User: The target is the preprotein translocase subunit SecB from Bifidobacterium pseudolongum.

Target sequence: MTIEELLNHTRLTNLRMQYEREGMLPFIGSIVPEAEDMELDQAQWKVAAGITDEELNFISGIRLRSDNAFYEVHYSIDYALEGCPAAEVGDELICEFFSRVAFFAVYPYFRASISQQAARIEEPAPLLPIVKAGDVSFNSMNIVRADTGHDSEQSEE

Starting minibinder sequence: SRERAERTLRRILRLAQEALERGDDDEFLALLMFYLAEASRKFDSSRYRDHYQRVISAMWDDEGDRTEVAREIYREIRRELR

The two are predicted to dock like this:
Amino acid sequence: MTIEELLNHTRLTNLRMQYEREGMLPFIGSIVPEAEDMELDQAQWKVAAGITDEELNFISGIRLRSDNAFYEVHYSIDYALEGCPAAEVGDELICEFFSRVAFFAVYPYFRASISQQAARIEEPAPLLPIVKAGDVSFNSMNIVRADTGHDSEQSEE
Amino acid sequence: SRERAERTLRRILRLAQEALERGDDDEFLALLMFYLAEASRKFDSSRYRDHYQRVISAMWDDEGDRTEVAREIYREIRRELR
């Protein structure tokens, strides 16, 4: 199955902020001790995906440290999977779909959220780059499969 | 449908129990996170949403307390299902 085929079988159903946390250094270190060890102005990303017979869901989060502040925000983005067996959507395709489709849908929300967080603590907004196709790739992520076809995949070809 | 959603949720819990028994903490955490996301949407429960936020915040902890937080929430869910 190709990314173009998966696009034809997916429909965005939900995009929601799930969790956010921001704070000034060193004070935030009482809650997030590792914040002081983070590289300045380097976005750290974590992504997990889940697939069922009916849905393809992603949770992604960013952590970012500036000179004086720490920012963290998580979004979920959910797709209905229609007219396509989940067993045909392999893990590599799920990673490609996030990298080329879902990330671009959610990235502006990350940028807006971090700007709002910075405003709340009266800090300059960190500059997140404009992201183009091919600039970011998630070649691996934690993927959980709860589709009915999963049990039979390991006995084939 | 409601019945299909319930079957999916039961399957996720079974997979989570198997991951827990294997000591696969990363898979267990991901399965629990996925369960809570589905349950909060299907049942519109603020309690599942609260649990979800606790588990998702543990995503960043590669060691430490993330497994214990997840195990505590999992035990609570199992008690509620009895």
């Amino acid at each position: 199955m190709t990314i173009e085929e998966l696009l034809n079988h997916t429909r965005l159903t939900n995009l929601r902020m799930q969790y956010e946390r921001e704070g000034m250094l060193p004070f935030i270190g009482s809650i997030v001790p590792e914040a002081e060890d983070m590289e300045l102005d380097q976005a750290q990303w974590k992504v997990a995906a889940g697939i069922t017979d009916e849905e393809l869901n992603f949770i992604s989060g960013i952590r970012l440290r500036s000179d004086n502040a720490f920012y963290e925000v998580h979004y979920s983005i959910d797709y209905a999977l229609e007219g396509c067996p989940a067993a045909e959507v392999g893990d590599e395709l799920i990673c490609e779909f996030f990298s080329r489709v879902a990330f671009f849908a959610v990235y502006p929300y990350f940028r807006a959220s971090i700007s709002q967080q910075a405003a709340r603590i009266e800090e300059p907004a960190p500059l997140l780059p404009i992201v183009k196709a091919g600039d970011v790739s998630f070649n691996s992520m934690n993927i959980v499969r709860a589709d009915t076809g999963h049990d039979s995949e390991q006995s084939e070809e | 449908s409601r019945e299909r959603a319930e079957r999916t949720l039961r399957r996720i819990l079974r997979l989570a129990q198997e991951a827990l028994e294997r000591g696969d903490d990363d898979e267990f955490l991901a399965l629990l996170m996925f369960y809570l996301a589905e349950a909060s949407r299907k049942f519109d429960s603020s309690r599942y949403r609260d649990h979800y936020q606790r588990v998702i915040s543990a995503m960043w902890d590669d060691e430490g307390d993330r497994t214990e937080v997840a195990r505590e929430i999992y035990r609570e869910i199992r008690r509620e299902l009895r």

Model: All structures and binding effects discussed here are computed predictions, not measurements.

User: What happens to affinity with R11->T + D26->E + W60->Y in the binder? R11 touches target A146, and D26 has a backbone hydrogen bond to target N142. W60 nestles among target Q44, W45, K46, G61, I62, R63 and H74, hydrogen-bonding to E72 and H74.

Model: Predicted affinity falls sharply. No reliable bound arrangement emerges, so the new contacts are unknown, and no single replacement can be blamed.

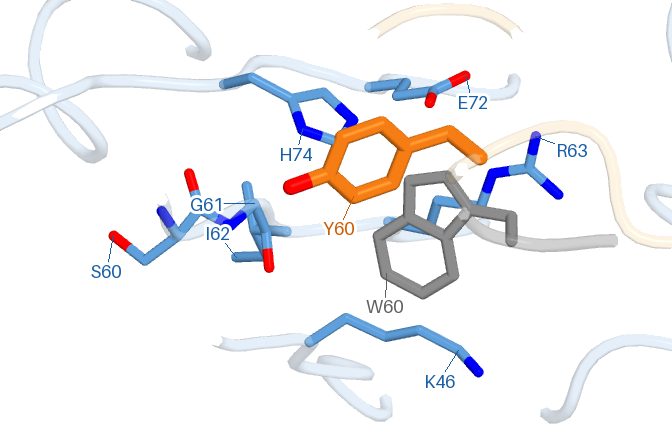
W60->Y overlaid on the earlier pose near target K46, R63, E72 and H74, with the old side chain gray, the new one orange and target residues blue. Dashes in these pictures mark polar contacts in a single prediction; a bond that most other predictions lack is treated as absent in the text.

User: What happens to binding if we go with S1->K + R11->H + W60->Y? Binder S1, in a loop, has no lasting target contact.

Model: Predicted binding gets much weaker, again without a dependable pose. Both variants so far alter binder R11 and W60, so either position could be responsible.

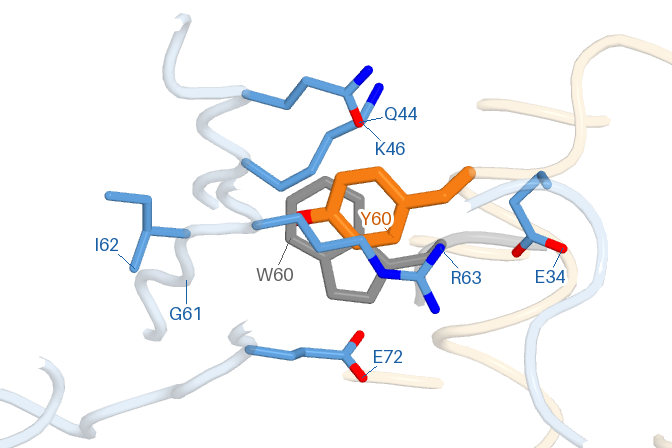
W60->Y beside target Q44, K46, R63 and E72.

User: Does R4->N + R11->T + D26->Y weaken the interaction? Binder R4, on helix 1, lies against target E54 and forms a salt bridge with it.

Model: Yes, the modelled interaction weakens greatly, and the binder's placement is uncertain. Binder W60 is untouched here, so keeping it is evidently not enough.

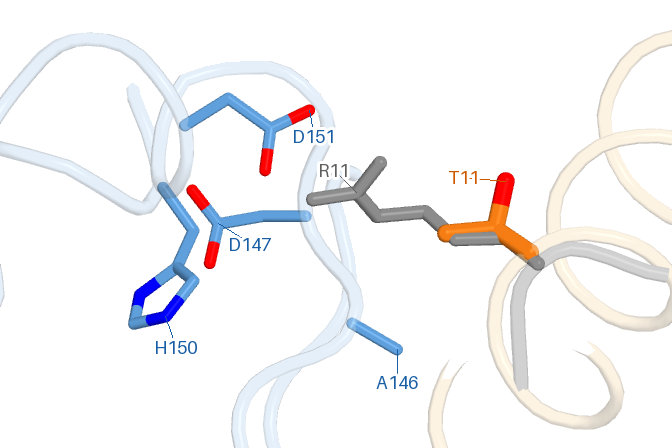
R11->T overlaid on the earlier pose near target A146, D147 and D151.

User: Would you keep or drop R4->K alone, at that salt bridge to target E54?

Model: Either way; predicted binding hardly shifts, and the starting design remains the current lead. Lysine preserves the positive charge and the bridge, while binder E38 gains a hydrogen bond to target N57.

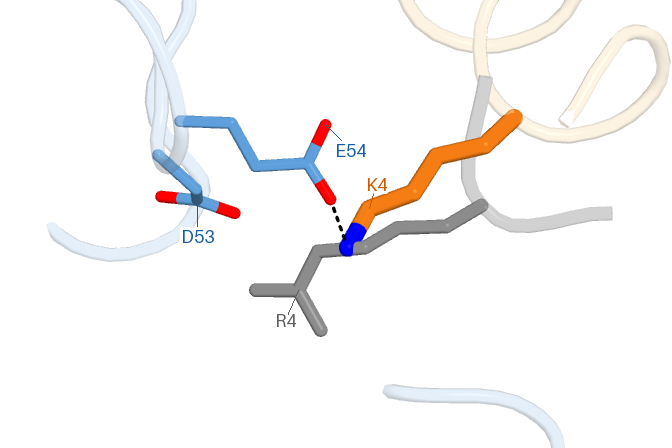
R4->K beside target D53 and E54.

User: Should I expect F34->L + I56->M + W60->M to leave binding intact, or change it? Binder F34, on helix 2, rests on target G50, N57 and V144. Binder I56, near W60 on helix 3, touches target H74.

Model: Expect a large change for the worse, with no trustworthy pose. Removing two aromatic side chains may leave too little flat surface against the target's strands.

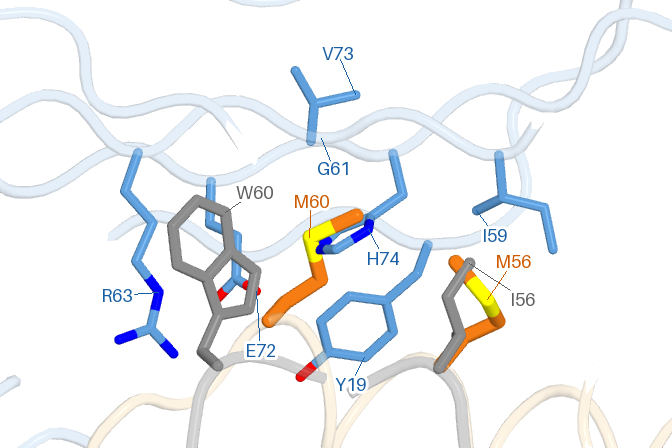
W60->M + I56->M overlaid on the earlier pose near target I59, R63, E72 and H74.

User: What happens to affinity with just W60->K, replacing the binder ring that lies between target K46, R63 and H74?

Model: Predicted affinity drops steeply, and no convincing complex forms. This isolates position 60. Lysine lacks the broad indole ring and would bring positive charge near target K46 and R63, both plausible costs.

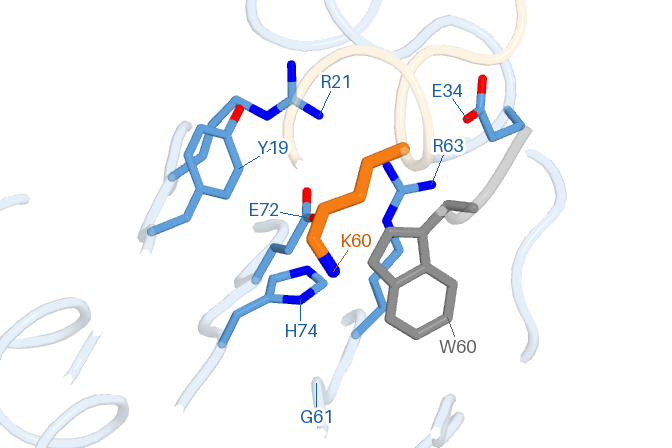
W60->K overlaid on the earlier pose near target R63, E72 and H74.

User: What if we go with E27->L + A30->F + M33->F on binder helix 2? E27 grazes target V144, A30 grazes target N142 and V144, and M33 leans on target I59.

Model: Computed binding gets far weaker, with no settled pose. The added bulk may hold the helix away from the target, though the individual effects are unknown.

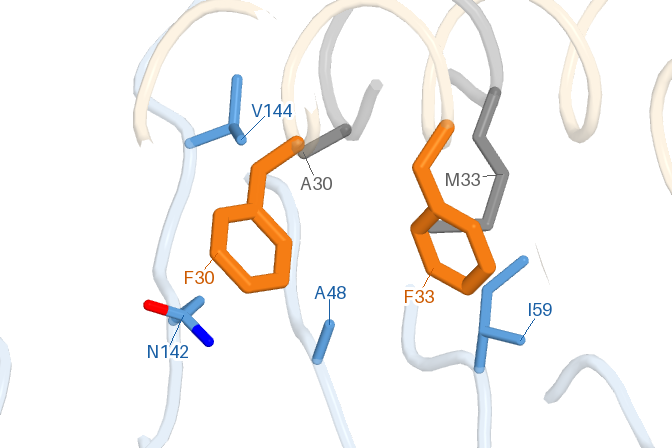
A30->F + M33->F near target A48, I59, N142 and V144.

User: Does F34->W + I56->L + W60->F weaken the interaction? These are again the binder positions facing target G50, H74 and their neighbors.

Model: Yes, it is predicted to weaken severely, leaving no credible pose. Each replacement stays within its chemical class, which suggests that exact shape matters at one or more of these positions.

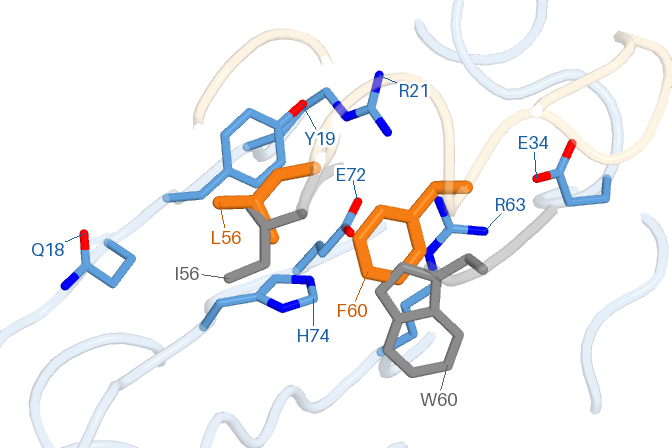
W60->F + I56->L overlaid on the earlier pose near target Y19, R63, E72 and H74.

User: Would you keep or drop R4->Q, at the binder arginine paired with target E54?

Model: Either way; modelled binding stays about level, so the current lead stands. Glutamine only brushes target E54, and binder E38 again hydrogen-bonds to target N57. The lost salt bridge appears dispensable.

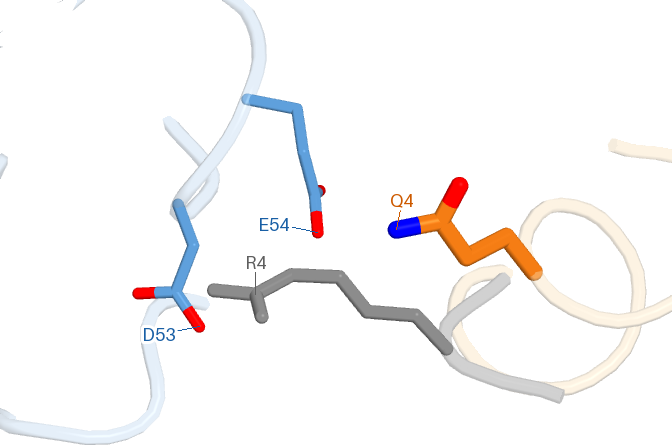
R4->Q beside target D53 and E54.

User: Should I expect L31->A to leave binding intact, or change it? Binder L31, on helix 2, sits against target V144.

Model: Expect a large change for the better, making this variant the current lead. Alanine still reaches target V144. Binder R66 gains a salt bridge to target E34, although it also nears the like-charged target R63, as binder R49 does target R16. The smaller side chain may let the binder settle more closely.

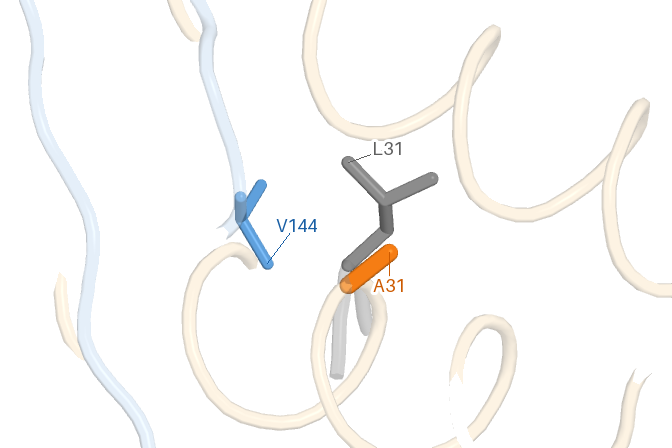
L31->A beside target V144.

User: What happens to affinity when Y52->F is added? Binder Y52, on helix 3, contacts target Q18 and I59.

Model: Predicted affinity rises, and the current lead now carries L31->A + Y52->F. Phenylalanine keeps both contacts, so they don't explain the gain. Possibly the hydroxyl was costly to bury beside hydrophobic target I59.

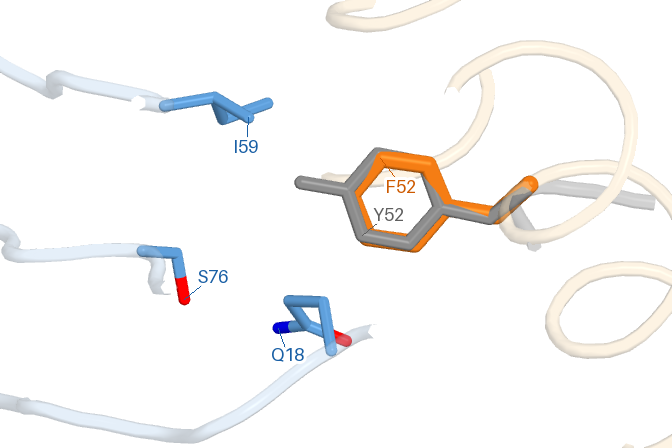
Y52->F near target Q18, I59 and S76.

User: What happens to binding if we go with F34->L? In the current lead, binder F34 covers target A48, A49, G50, N57, F58, I59 and V144.

Model: Predicted binding gets much weaker. Leucine retains only target G50, N57 and V144. Binder Q53 also loses its hydrogen bond to the target Q18 backbone, and binder R66 its bridge to target E34. The small target residues here probably leave a shallow hollow that a flat ring fills better.

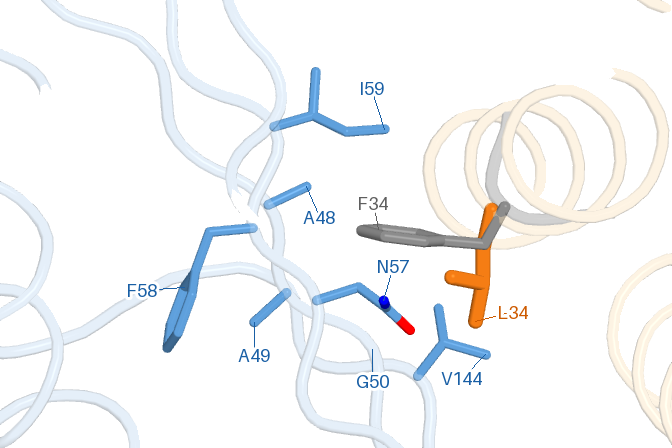
F34->L among target A48, G50, N57, I59 and V144.

User: Does F34->Y, on that same target patch, weaken the interaction?

Model: Yes, the computed interaction weakens greatly. Tyrosine hydrogen-bonds to target N57 but, like leucine, gives up target A48, A49, F58 and I59. Accommodating the hydroxyl probably displaces the ring, so being aromatic is not sufficient.

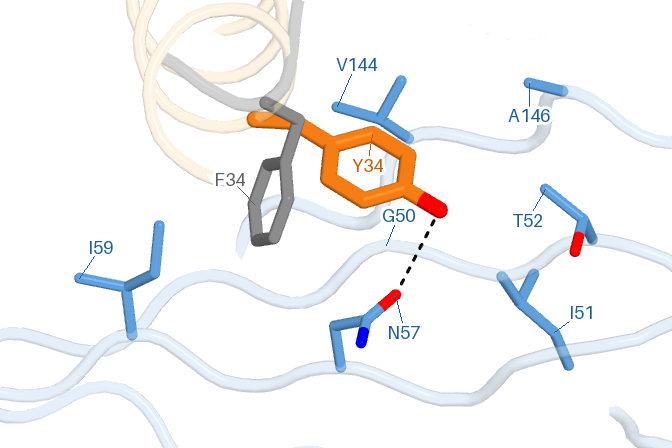
F34->Y near target G50, N57, I59 and V144.

User: Would you keep or drop W60->M alone? Binder W60 still spans target Q44 to K46 and G61 to R63, with hydrogen bonds to target E72 and H74.

Model: Drop it; predicted binding suffers badly. Methionine touches target K46, R63, E72 and H74, with a backbone hydrogen bond to R63. However, tryptophan's hydrogen bonds vanish, along with its contacts to target Q44, W45, G61 and I62. As with lysine, a flexible chain seems unable to fill the site.

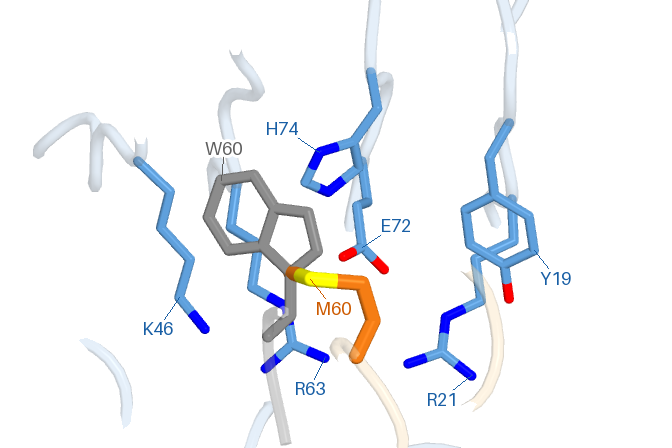
W60->M near target K46, R63, E72 and H74, with the old binder overlaid on the new pose.

User: Should I expect E27->R + F34->N + R49->K to leave binding intact, or change it? Binder E27 now skims target N142, F34 covers the patch around target G50, and R49 hydrogen-bonds to target Q18 close to target R16.

Model: Expect a large change for the worse. Binder R27 and N34 hydrogen-bond to the target backbone at I143 and A49 respectively, but N34 loses most of the ring's packing and K49 has no stable contact. Given the single replacements at 34, that position is the likely culprit, though it isn't isolated here.

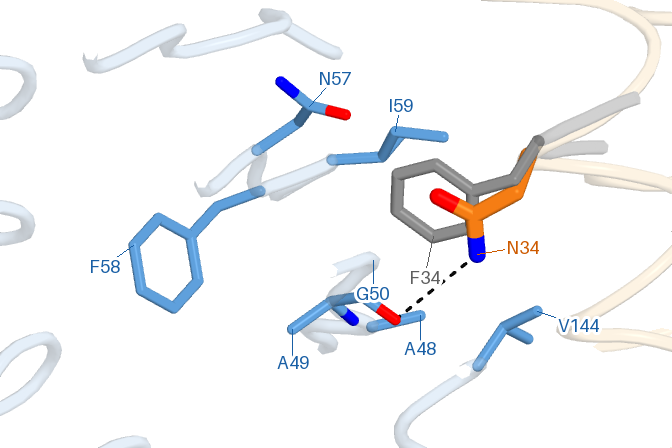
F34->N among target A49, G50, I59 and V144.

User: What happens to affinity with L15->A? Binder L15, on helix 1, has only glancing contact with target V144 and R145.

Model: Predicted affinity holds steady, and the current lead is unchanged. Alanine makes the same light contacts, suggesting that leucine's bulk adds little here.

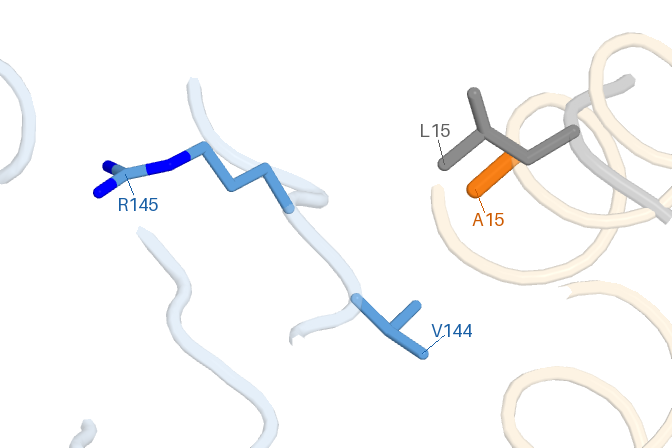
L15->A beside target V144 and R145.

User: What happens to binding if we go with E27->K + A37->L + R82->Q? Binder E27 skims target N142, while neither A37 on helix 2 nor the terminal R82 has a persistent target contact.

Model: Predicted binding improves, and this variant becomes the current lead. Binder K27 hydrogen-bonds to the target I143 backbone, L37 reaches target I59, and Q82 stays clear. Meanwhile, binder M33 leaves target I59, and binder R41 loses its bridge to target E55. The new hydrogen bond and hydrophobic contact may both help, but no replacement can take individual credit.

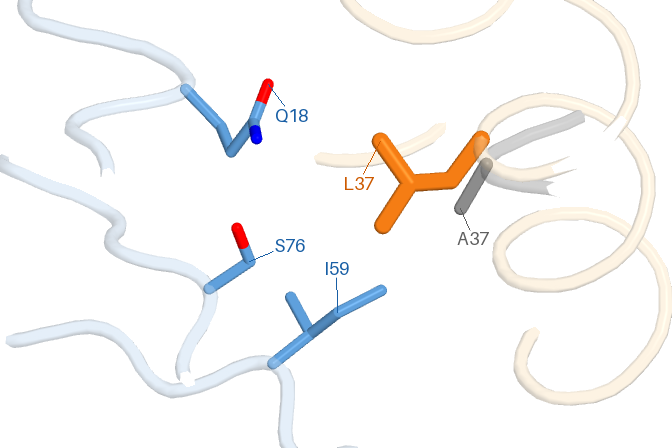
A37->L near target Q18, I59 and S76.

User: Which design is best overall, and what does this target want from a binder?

Model: The best carries E27->K + L31->A + A37->L + Y52->F + R82->Q. It has a confidently modelled interface and is predicted to bind far better than the starting design.

Final sequence: SRERAERTLRRILRLAQEALERGDDDKFLAALMFYLLEASRKFDSSRYRDHFQRVISAMWDDEGDRTEVAREIYREIRRELQ

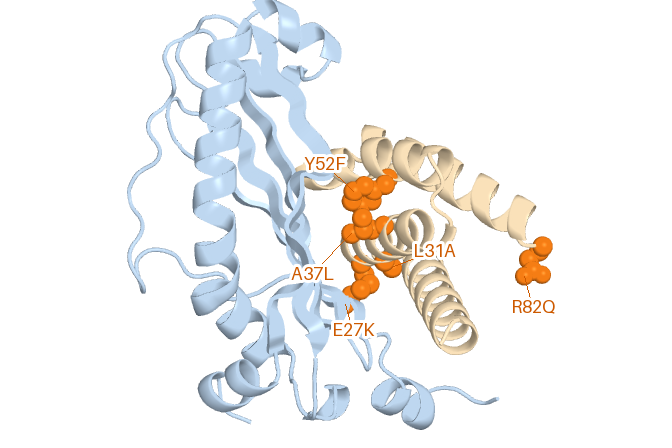
The whole final complex, with the target pale blue, the binder pale orange and side chains that differ from the start as orange spheres.

The predictions favor two aromatic anchors against the target's strands. Binder position 60 wants tryptophan, lying among target K46, G61 and R63 and hydrogen-bonding to target E72 and H74. Position 34 wants phenylalanine, spread over target A48 to G50, N57 to I59 and V144.

Around these anchors, the predictions favor a small alanine at binder position 31, facing target V144, and phenylalanine over tyrosine at 52, facing target Q18 and I59. Binder L37 and K27 are supported only as part of a combination. Binder R11, which bridges to target D151 in the final model, is prudent to keep, although it is never replaced alone. Binder positions 4 and 15 appear tolerant.

The computed results argue against flexible chains at binder position 60, leucine or tyrosine at 34, and adding bulk at 27, 30 and 33 together. They also discourage trading an anchor's close fit for a new hydrogen bond.